Editing a minibinder against a Treponema DUF7674 domain-containing protein

The target is a DUF7674 domain-containing protein from Treponema, or possibly one domain of it: MKEFLNNLFNLFPAFKNRLGWDIEEFPYCFFGEFALFINDNKVSIDMQSVNYIINLFLTSSFQPGDKENIIIVGFLEVLHDDIDTYNKLKENSNNELKEIFNKYLNKW

The starting minibinder is: MSKRERFLKRLIARLEDFIEAGKSGKPPFVYAPFAEDKEELEYMVERAEKEVEFAKELLEAEEA

Predicted starting complex, target first:
């Protein structure tokens, strides 16, 4: 998780200021806050960077059986509250994140 | 209601549904499968219970 957090805070330094808990303890709350941050800053957020960081999480050593549910329930459901932002991420998705969209969310 | 308040209420509801399904064997799956085996499911339920309590604390702070 150190590599993930280093990359996340390098790409999104302003997000670091919104946190007060550990991703390994409260991952759903962590990614929900990240989605809120993205929706609050959508005109300045690079969706290719968002795709990269979500894929970095999905390929990380974080517990595998949980990662897809964390991204769907914690992150993507919150992002979907801003449909333009959600669709822009979907259009910029590749690899593991694209598989989530195709496998579970095709009919959203 | 704030965006964070809406997020926290929705998350609590989602995780409580996952917890109930895990304890009762009923599948309220909308998205991904919850677990591959019983031991993994019990672990995920325990983690969800801890995170629900945390999310409720965050929600109380947001509403204060």
């Amino acid at each position: 998780m150190k590599e993930f957090l280093n990359n996340l805070f390098n790409l999104f330094p302003a997000f670091k200021n919104r946190l007060g808990w550990d991703i390994e303890e409260f991952p759903y709350c962590f990614f929900g806050e990240f989605a809120l941050f993205i929706n609050d800053n959508k005109v300045s957020i690079d969706m290719q960077s968002v795709n990269y960081i979500i894929n970095l999480f999905l390929t990380s050593s974080f517990q595998p059986g949980d990662k897809e549910n964390i991204i769907i329930v914690g992150f993507l459901e919150v992002l979907h509250d801003d449909i333009d932002t959600y669709n822009k991420l979907k259009e910029n998705s590749n690899n593991e994140l694209k598989e989530i969209f195709n496998k579970y969310l095709n009919k959203w | 209601m704030s965006k964070r308040e809406r997020f926290l209420k929705r998350l609590i509801a989602r995780l409580e549904d996952f917890i109930e399904a895990g304890k009762s064997g009923k599948p309220p799956f909308v998205y991904a499968p919850f677990a591959e085996d019983k031991e993994e499911l019990e672990y995920m339920v325990e983690r969800a219970e801890k995170e629900v309590e945390f999310a409720k604390e965050l929600l109380e702070a947001e509403e204060a």

All structures and binding outcomes here are computed predictions, and none has been measured.

We begin with R14G, in the binder's first helix, where the arginine lies against the target's V73 and forms a salt bridge with its E77. Predicted affinity falls far below that of the starting design, which remains the incumbent. Glycine hardly reaches either residue, and the binder's loop loses contact with the target's Y104, L105 and W108. Removing the side chain probably costs both packing and helix stability.

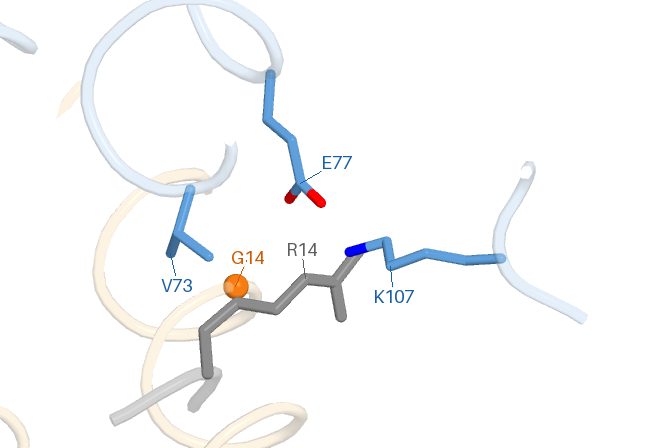
R14G near the target's V73 and E77, with the old side chain gray, the new one orange and target residues blue. Each close-up shows one of several predicted models, with close polar atoms joined by dashes; the text follows the consensus of the predictions, so the two can differ.

Next is F18L, further along that helix, at a phenylalanine with no consistent target contact. The variant is predicted to bind about as well as the incumbent and is not kept. Leucine only grazes the target's Y28, so this position seems peripheral enough to accept either hydrophobic residue.

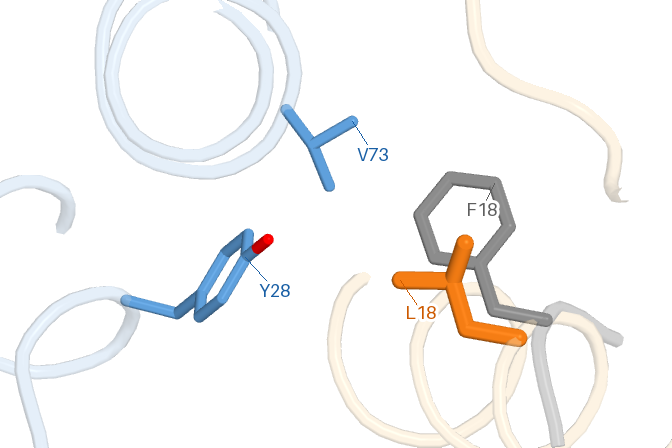
F18L with the target's Y28 and V73.

A55E changes an alanine in the second helix that just brushes the target's C29. Modelled binding drops sharply. Glutamate does press against C29, but the binder's E51 loses its packing there. A larger, charged group probably fits poorly in so close a space, particularly next to another acid.

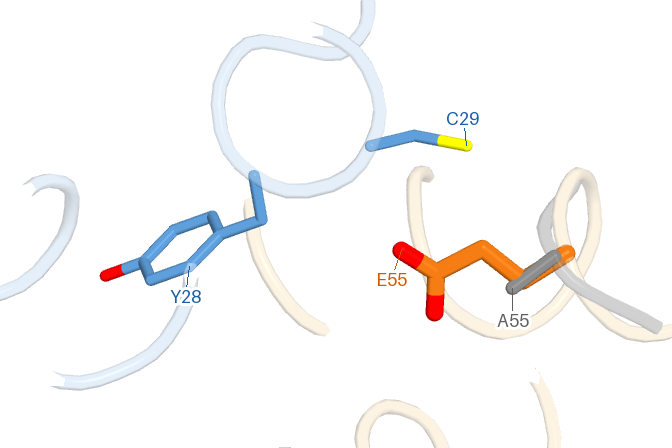
A55E with the target's Y28 and C29.

R10H replaces a first-helix arginine that forms a salt bridge with the target's D81. Carrying it, the binder is expected to attach less firmly. Histidine contacts and hydrogen bonds to the target's E77, while the binder's Y31 loses its own bond to that residue. The binder's R6 picks up D81, but this apparently does not replace a long, positive side chain at position 10.

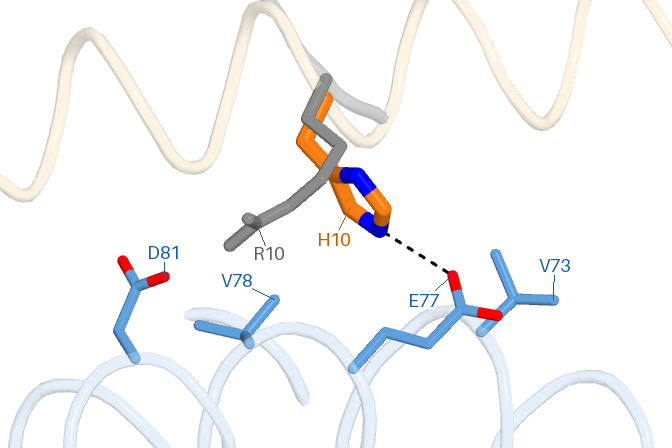
R10H with the target's E77, V78 and D81.

A55Y returns to the alanine at the edge of the target's C29. In the prediction, it severely impairs binding. Tyrosine reaches the target's F26, Y28 and C29 and hydrogen bonds to the C29 backbone, yet the binder's L11 loses C29 and its Y31 loses the bond to E77. The ring likely makes its contacts by disturbing the fit elsewhere.

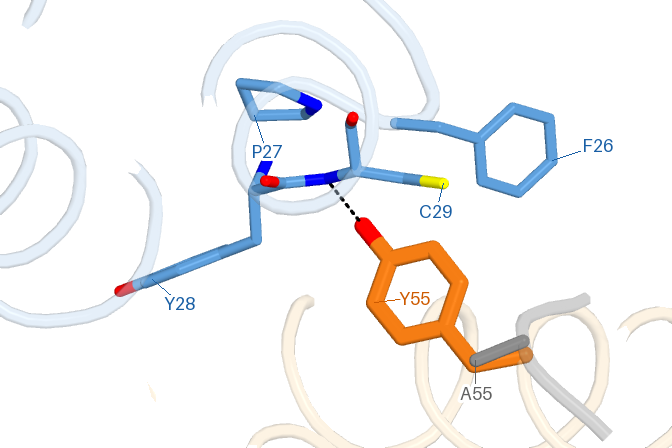
A55Y with the target's F26, Y28 and C29.

L11I alters a first-helix leucine resting on the target's Y28 and C29. The change seems to do little to predicted binding, and leucine stays. Isoleucine keeps Y28 and gives up C29, while the binder's K3, F7 and R10 add contacts. A similarly sized aliphatic residue is apparently tolerated.

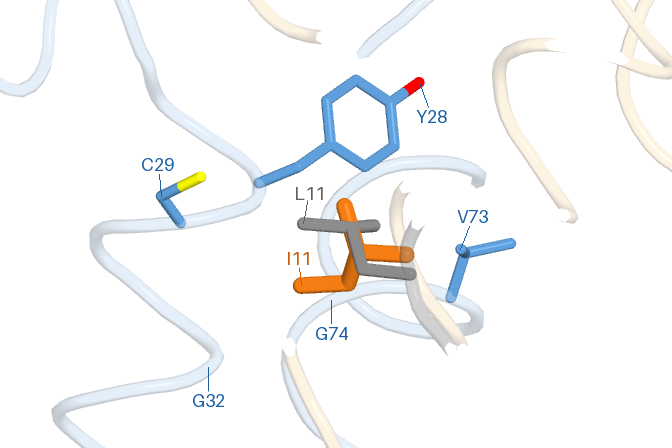
L11I with the target's Y28, C29 and V73.

F34D is in the binder's loop, where phenylalanine makes only glancing contact with the target's N69. Computed affinity is about level with the incumbent's, so the starting design still stands. Aspartate finds no stable partner, which suggests the ring was contributing little.

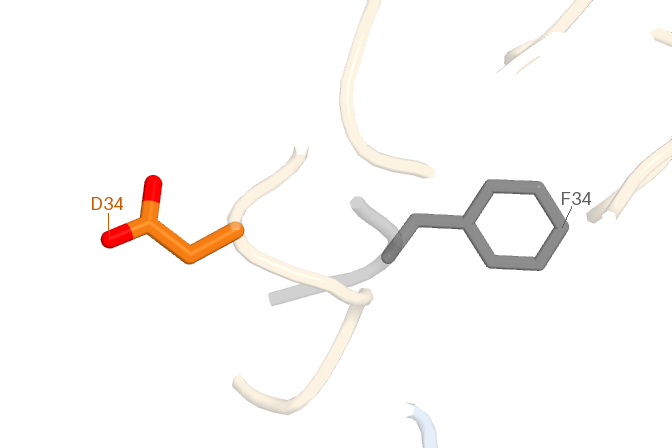
F34D, with the old binder overlaid on the new pose and no target residue close enough to draw.

F7Y adds a hydroxyl to a first-helix ring that sits among the target's C29, G32, L36 and V78. This variant is predicted to be a better binder and becomes the incumbent. Tyrosine keeps the packing with G32, L36 and V78, and hydrogen bonds to the target's E33 and the backbone of C29. The likely advantage is that it satisfies polar groups at the rim of a hydrophobic patch with little added bulk.

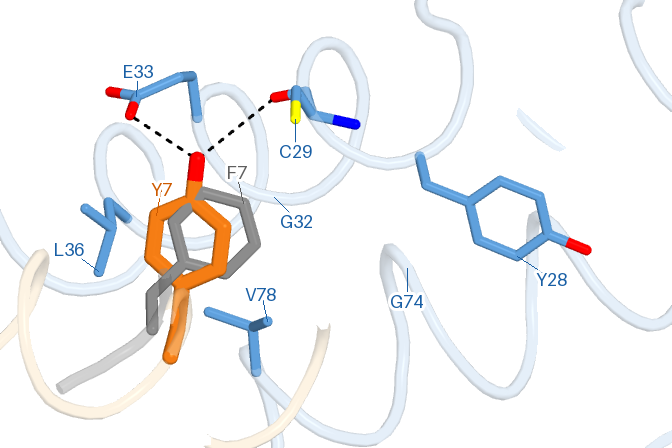
F7Y with the target's C29, G32, E33, L36 and V78.

The next round combines F34I+M44Q. In the incumbent, the loop's F34 has no lasting target contact, and M44, in the second helix, only skims the target's D66. Modelled binding goes up, and both edits are carried forward alongside F7Y. The new side chains touch the target lightly, I34 at D66 and N69, and Q44 at G65 and D66. The backbone of the binder's Y31 and A32 now hydrogen bonds to N69, so the loop may be better seated, though neither edit can be credited alone.

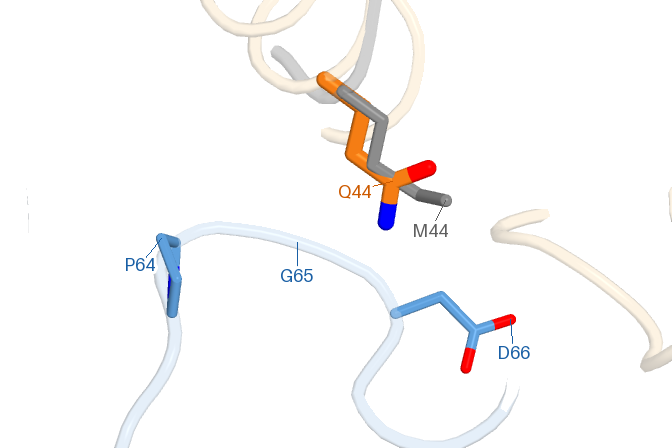
M44Q with the target's P64, G65 and D66.

I34E replaces that loop isoleucine, with its light contacts to the target's D66 and N69. The binder is now expected to hold less firmly, and isoleucine stays. Glutamate makes no consistent contact, and the binder's Y31 loses its hydrogen bonds to N69 and E77. An acid near D66 may unsettle the loop. Aspartate was neutral here earlier, but against phenylalanine, before the loop had gained its bonds to N69.

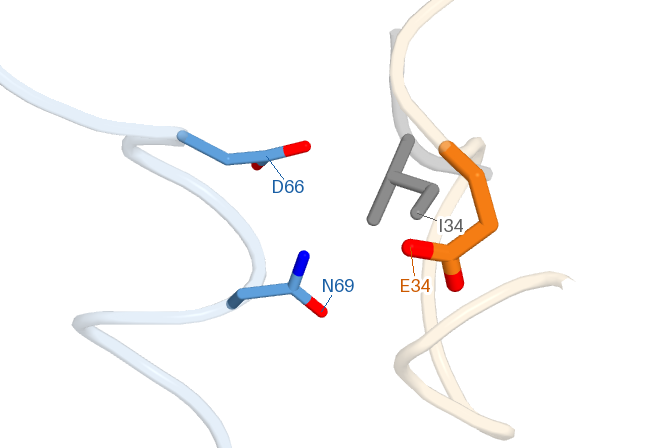
I34E with the target's D66 and N69.

L11Y puts an aromatic ring in place of the leucine on the target's Y28 and C29. It greatly weakens predicted binding. Tyrosine keeps those contacts, extends to the target's G32, G74 and V78, and hydrogen bonds to the backbone of Y28 and G74. Meanwhile the binder's Y7 loses its packing with E33. Since isoleucine was tolerated, excess bulk or a buried hydroxyl is a more plausible explanation than a strict need for leucine.

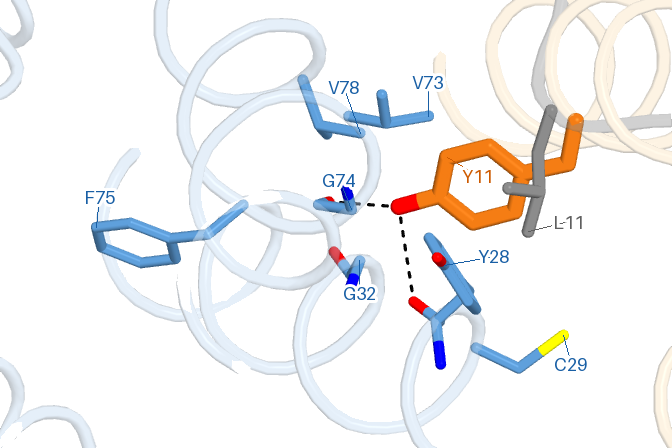
L11Y with the target's Y28, C29, G32, G74 and V78.

R10Y changes an arginine that now forms salt bridges with the target's E77 and D81 and also bonds to the E77 backbone. The change seems to hurt modelled binding badly. Tyrosine touches and hydrogen bonds to E77 but cannot make either salt bridge, and the binder's Y7 loses its bond to E33. As with histidine, a polar ring appears to be a poor substitute for positive charge beside these acids.

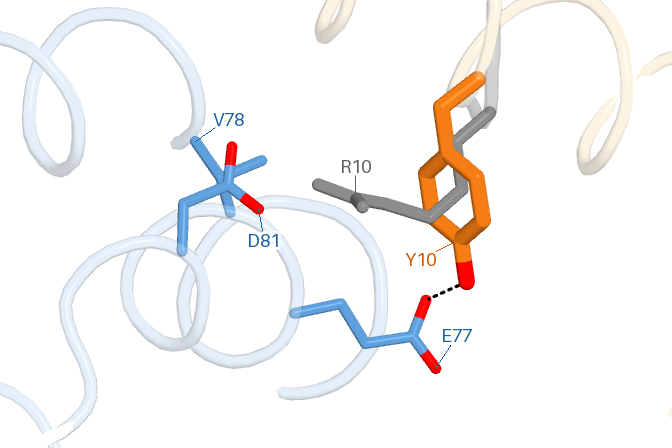
R10Y with the target's E77, V78 and D81.

R14H+E51L edits both helices. The binder's R14 contacts the target's V73 and pairs with E77, while its E51 lies against F26, Y28 and C29 and hydrogen bonds to the backbone of Y28 and C29. Predicted affinity declines steeply from the incumbent's. Histidine keeps V73 and trades the salt bridge for a hydrogen bond. Leucine keeps F26 and Y28 but cannot bond to the backbone. Leaving those backbone groups without a partner is a plausible cost, although the two edits cannot be separated.

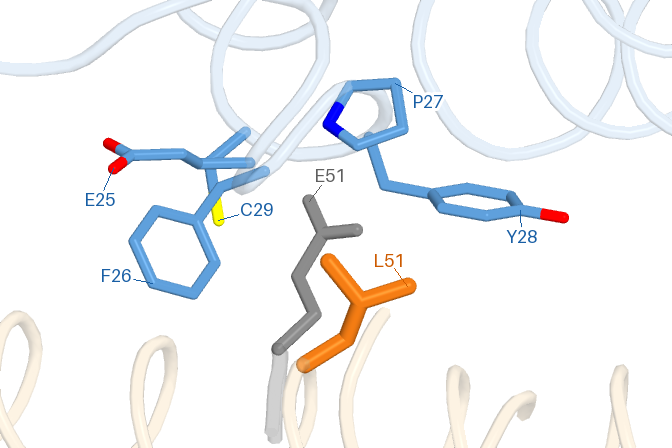
E51L with the target's F26, P27, Y28 and C29.

Y7F+I34F restores two starting residues. The binder's Y7 has been packing in the patch around the target's L36 and bonding to E33 and the C29 backbone, while I34 brushes D66 and N69. The variant is predicted to be a worse binder than the incumbent. F7 still contacts C29, G32 and V78 but loses the hydrogen bonds, E33 and L36, and F34 settles against D66. This agrees with the earlier gain from F7Y, though position 34 may share in the loss.

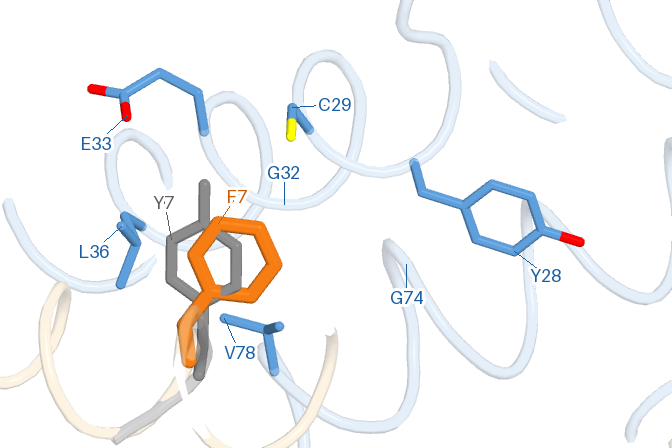
Y7F with the target's C29, G32, E33, L36 and V78.

R14Y again replaces the arginine that rests on the target's V73 and pairs with E77. Computed binding goes up, and this becomes the incumbent. Tyrosine gives up the salt bridge, keeps V73 and adds packing against the target's Y28. Taken with the glycine result, this suggests that position 14 needs to cover hydrophobic surface more than it needs charge. The binder's R10 and Y31 still provide partners for E77.

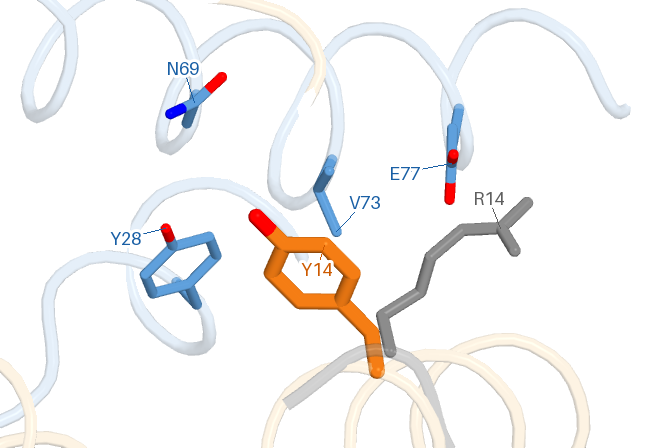
R14Y with the target's Y28, V73 and E77.

R47Q changes a second-helix arginine that lies against the target's P27 and forms a salt bridge with D66. Carrying it, the binder is expected to attach far less firmly. Glutamine holds neither contact, and the binder's V30 and Y31 lose their interactions with the target's N69. Arginine's reach and charge together probably secure this end of the interface.

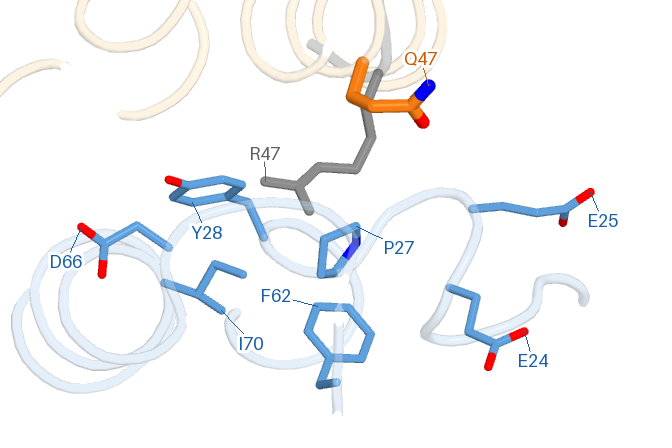
R47Q with the target's P27 and D66.

A55L tries a hydrophobic side chain at the alanine that just reaches the target's C29. It strongly impairs predicted binding, and alanine stays. Leucine contacts C29, but the binder's L11 loses that contact and its R10 loses the salt bridge to E77. Acidic, aromatic and aliphatic replacements have all fared badly here, which points to size as the shared problem.

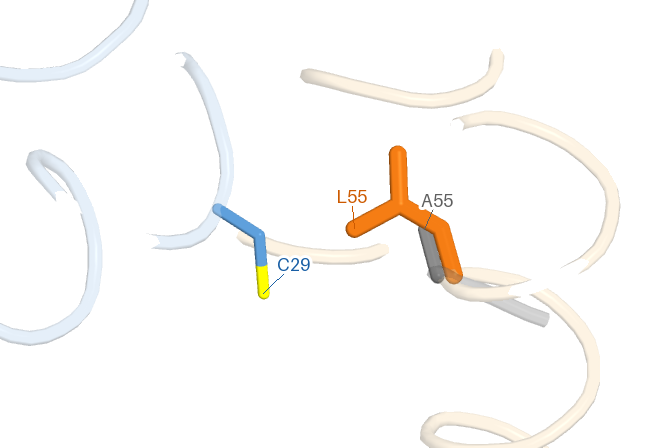
A55L with the target's C29.

The best design overall carries F7Y+R14Y+F34I+M44Q and is predicted to bind far better than the start, with a confidently modelled interface. Its sequence is: MSKRERYLKRLIAYLEDFIEAGKSGKPPFVYAPIAEDKEELEYQVERAEKEVEFAKELLEAEEA

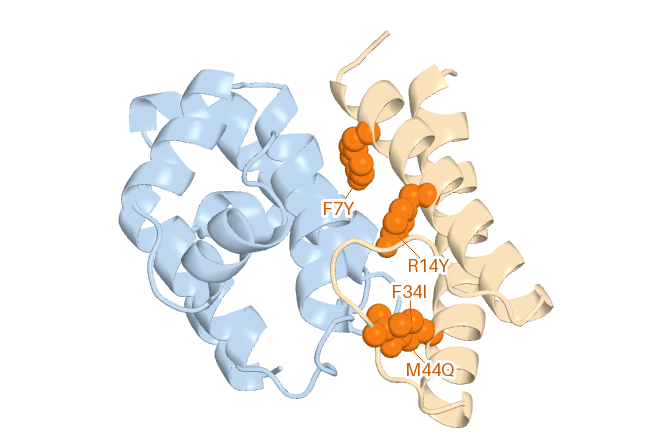
The final complex, with the target pale blue, the binder pale orange and the side chains that differ from the start as orange spheres.

For this target, the predictions favor a closely fitted hydrophobic center with polar partners around it. On the binder's first helix, that means tyrosine at 7, packing against the target's G32, L36 and V78 and bonding to E33; leucine or isoleucine at 11, against Y28; and tyrosine at 14, covering Y28 and V73. The acidic edges favor arginine at binder position 10 for the target's E77 and D81, and at 47 for D66.

The modelled interface also uses the binder's E51 to bond to the target's Y28 and C29 backbone, F54 to cover W21, F26 and C29, and Y31 to reach I72, V73, L105 and W108, though none of these three was edited alone. Isoleucine at 34 and glutamine at 44 are favored as a pair, accompanied by loop backbone bonds to the target's N69.

The predictions argue against enlarging the binder's A55, or putting tyrosine at 11, glycine at 14 or glutamate in place of I34, or giving up the arginines at 10 and 47. Near the target's C29 especially, a bigger side chain can add contacts of its own and still lower predicted binding.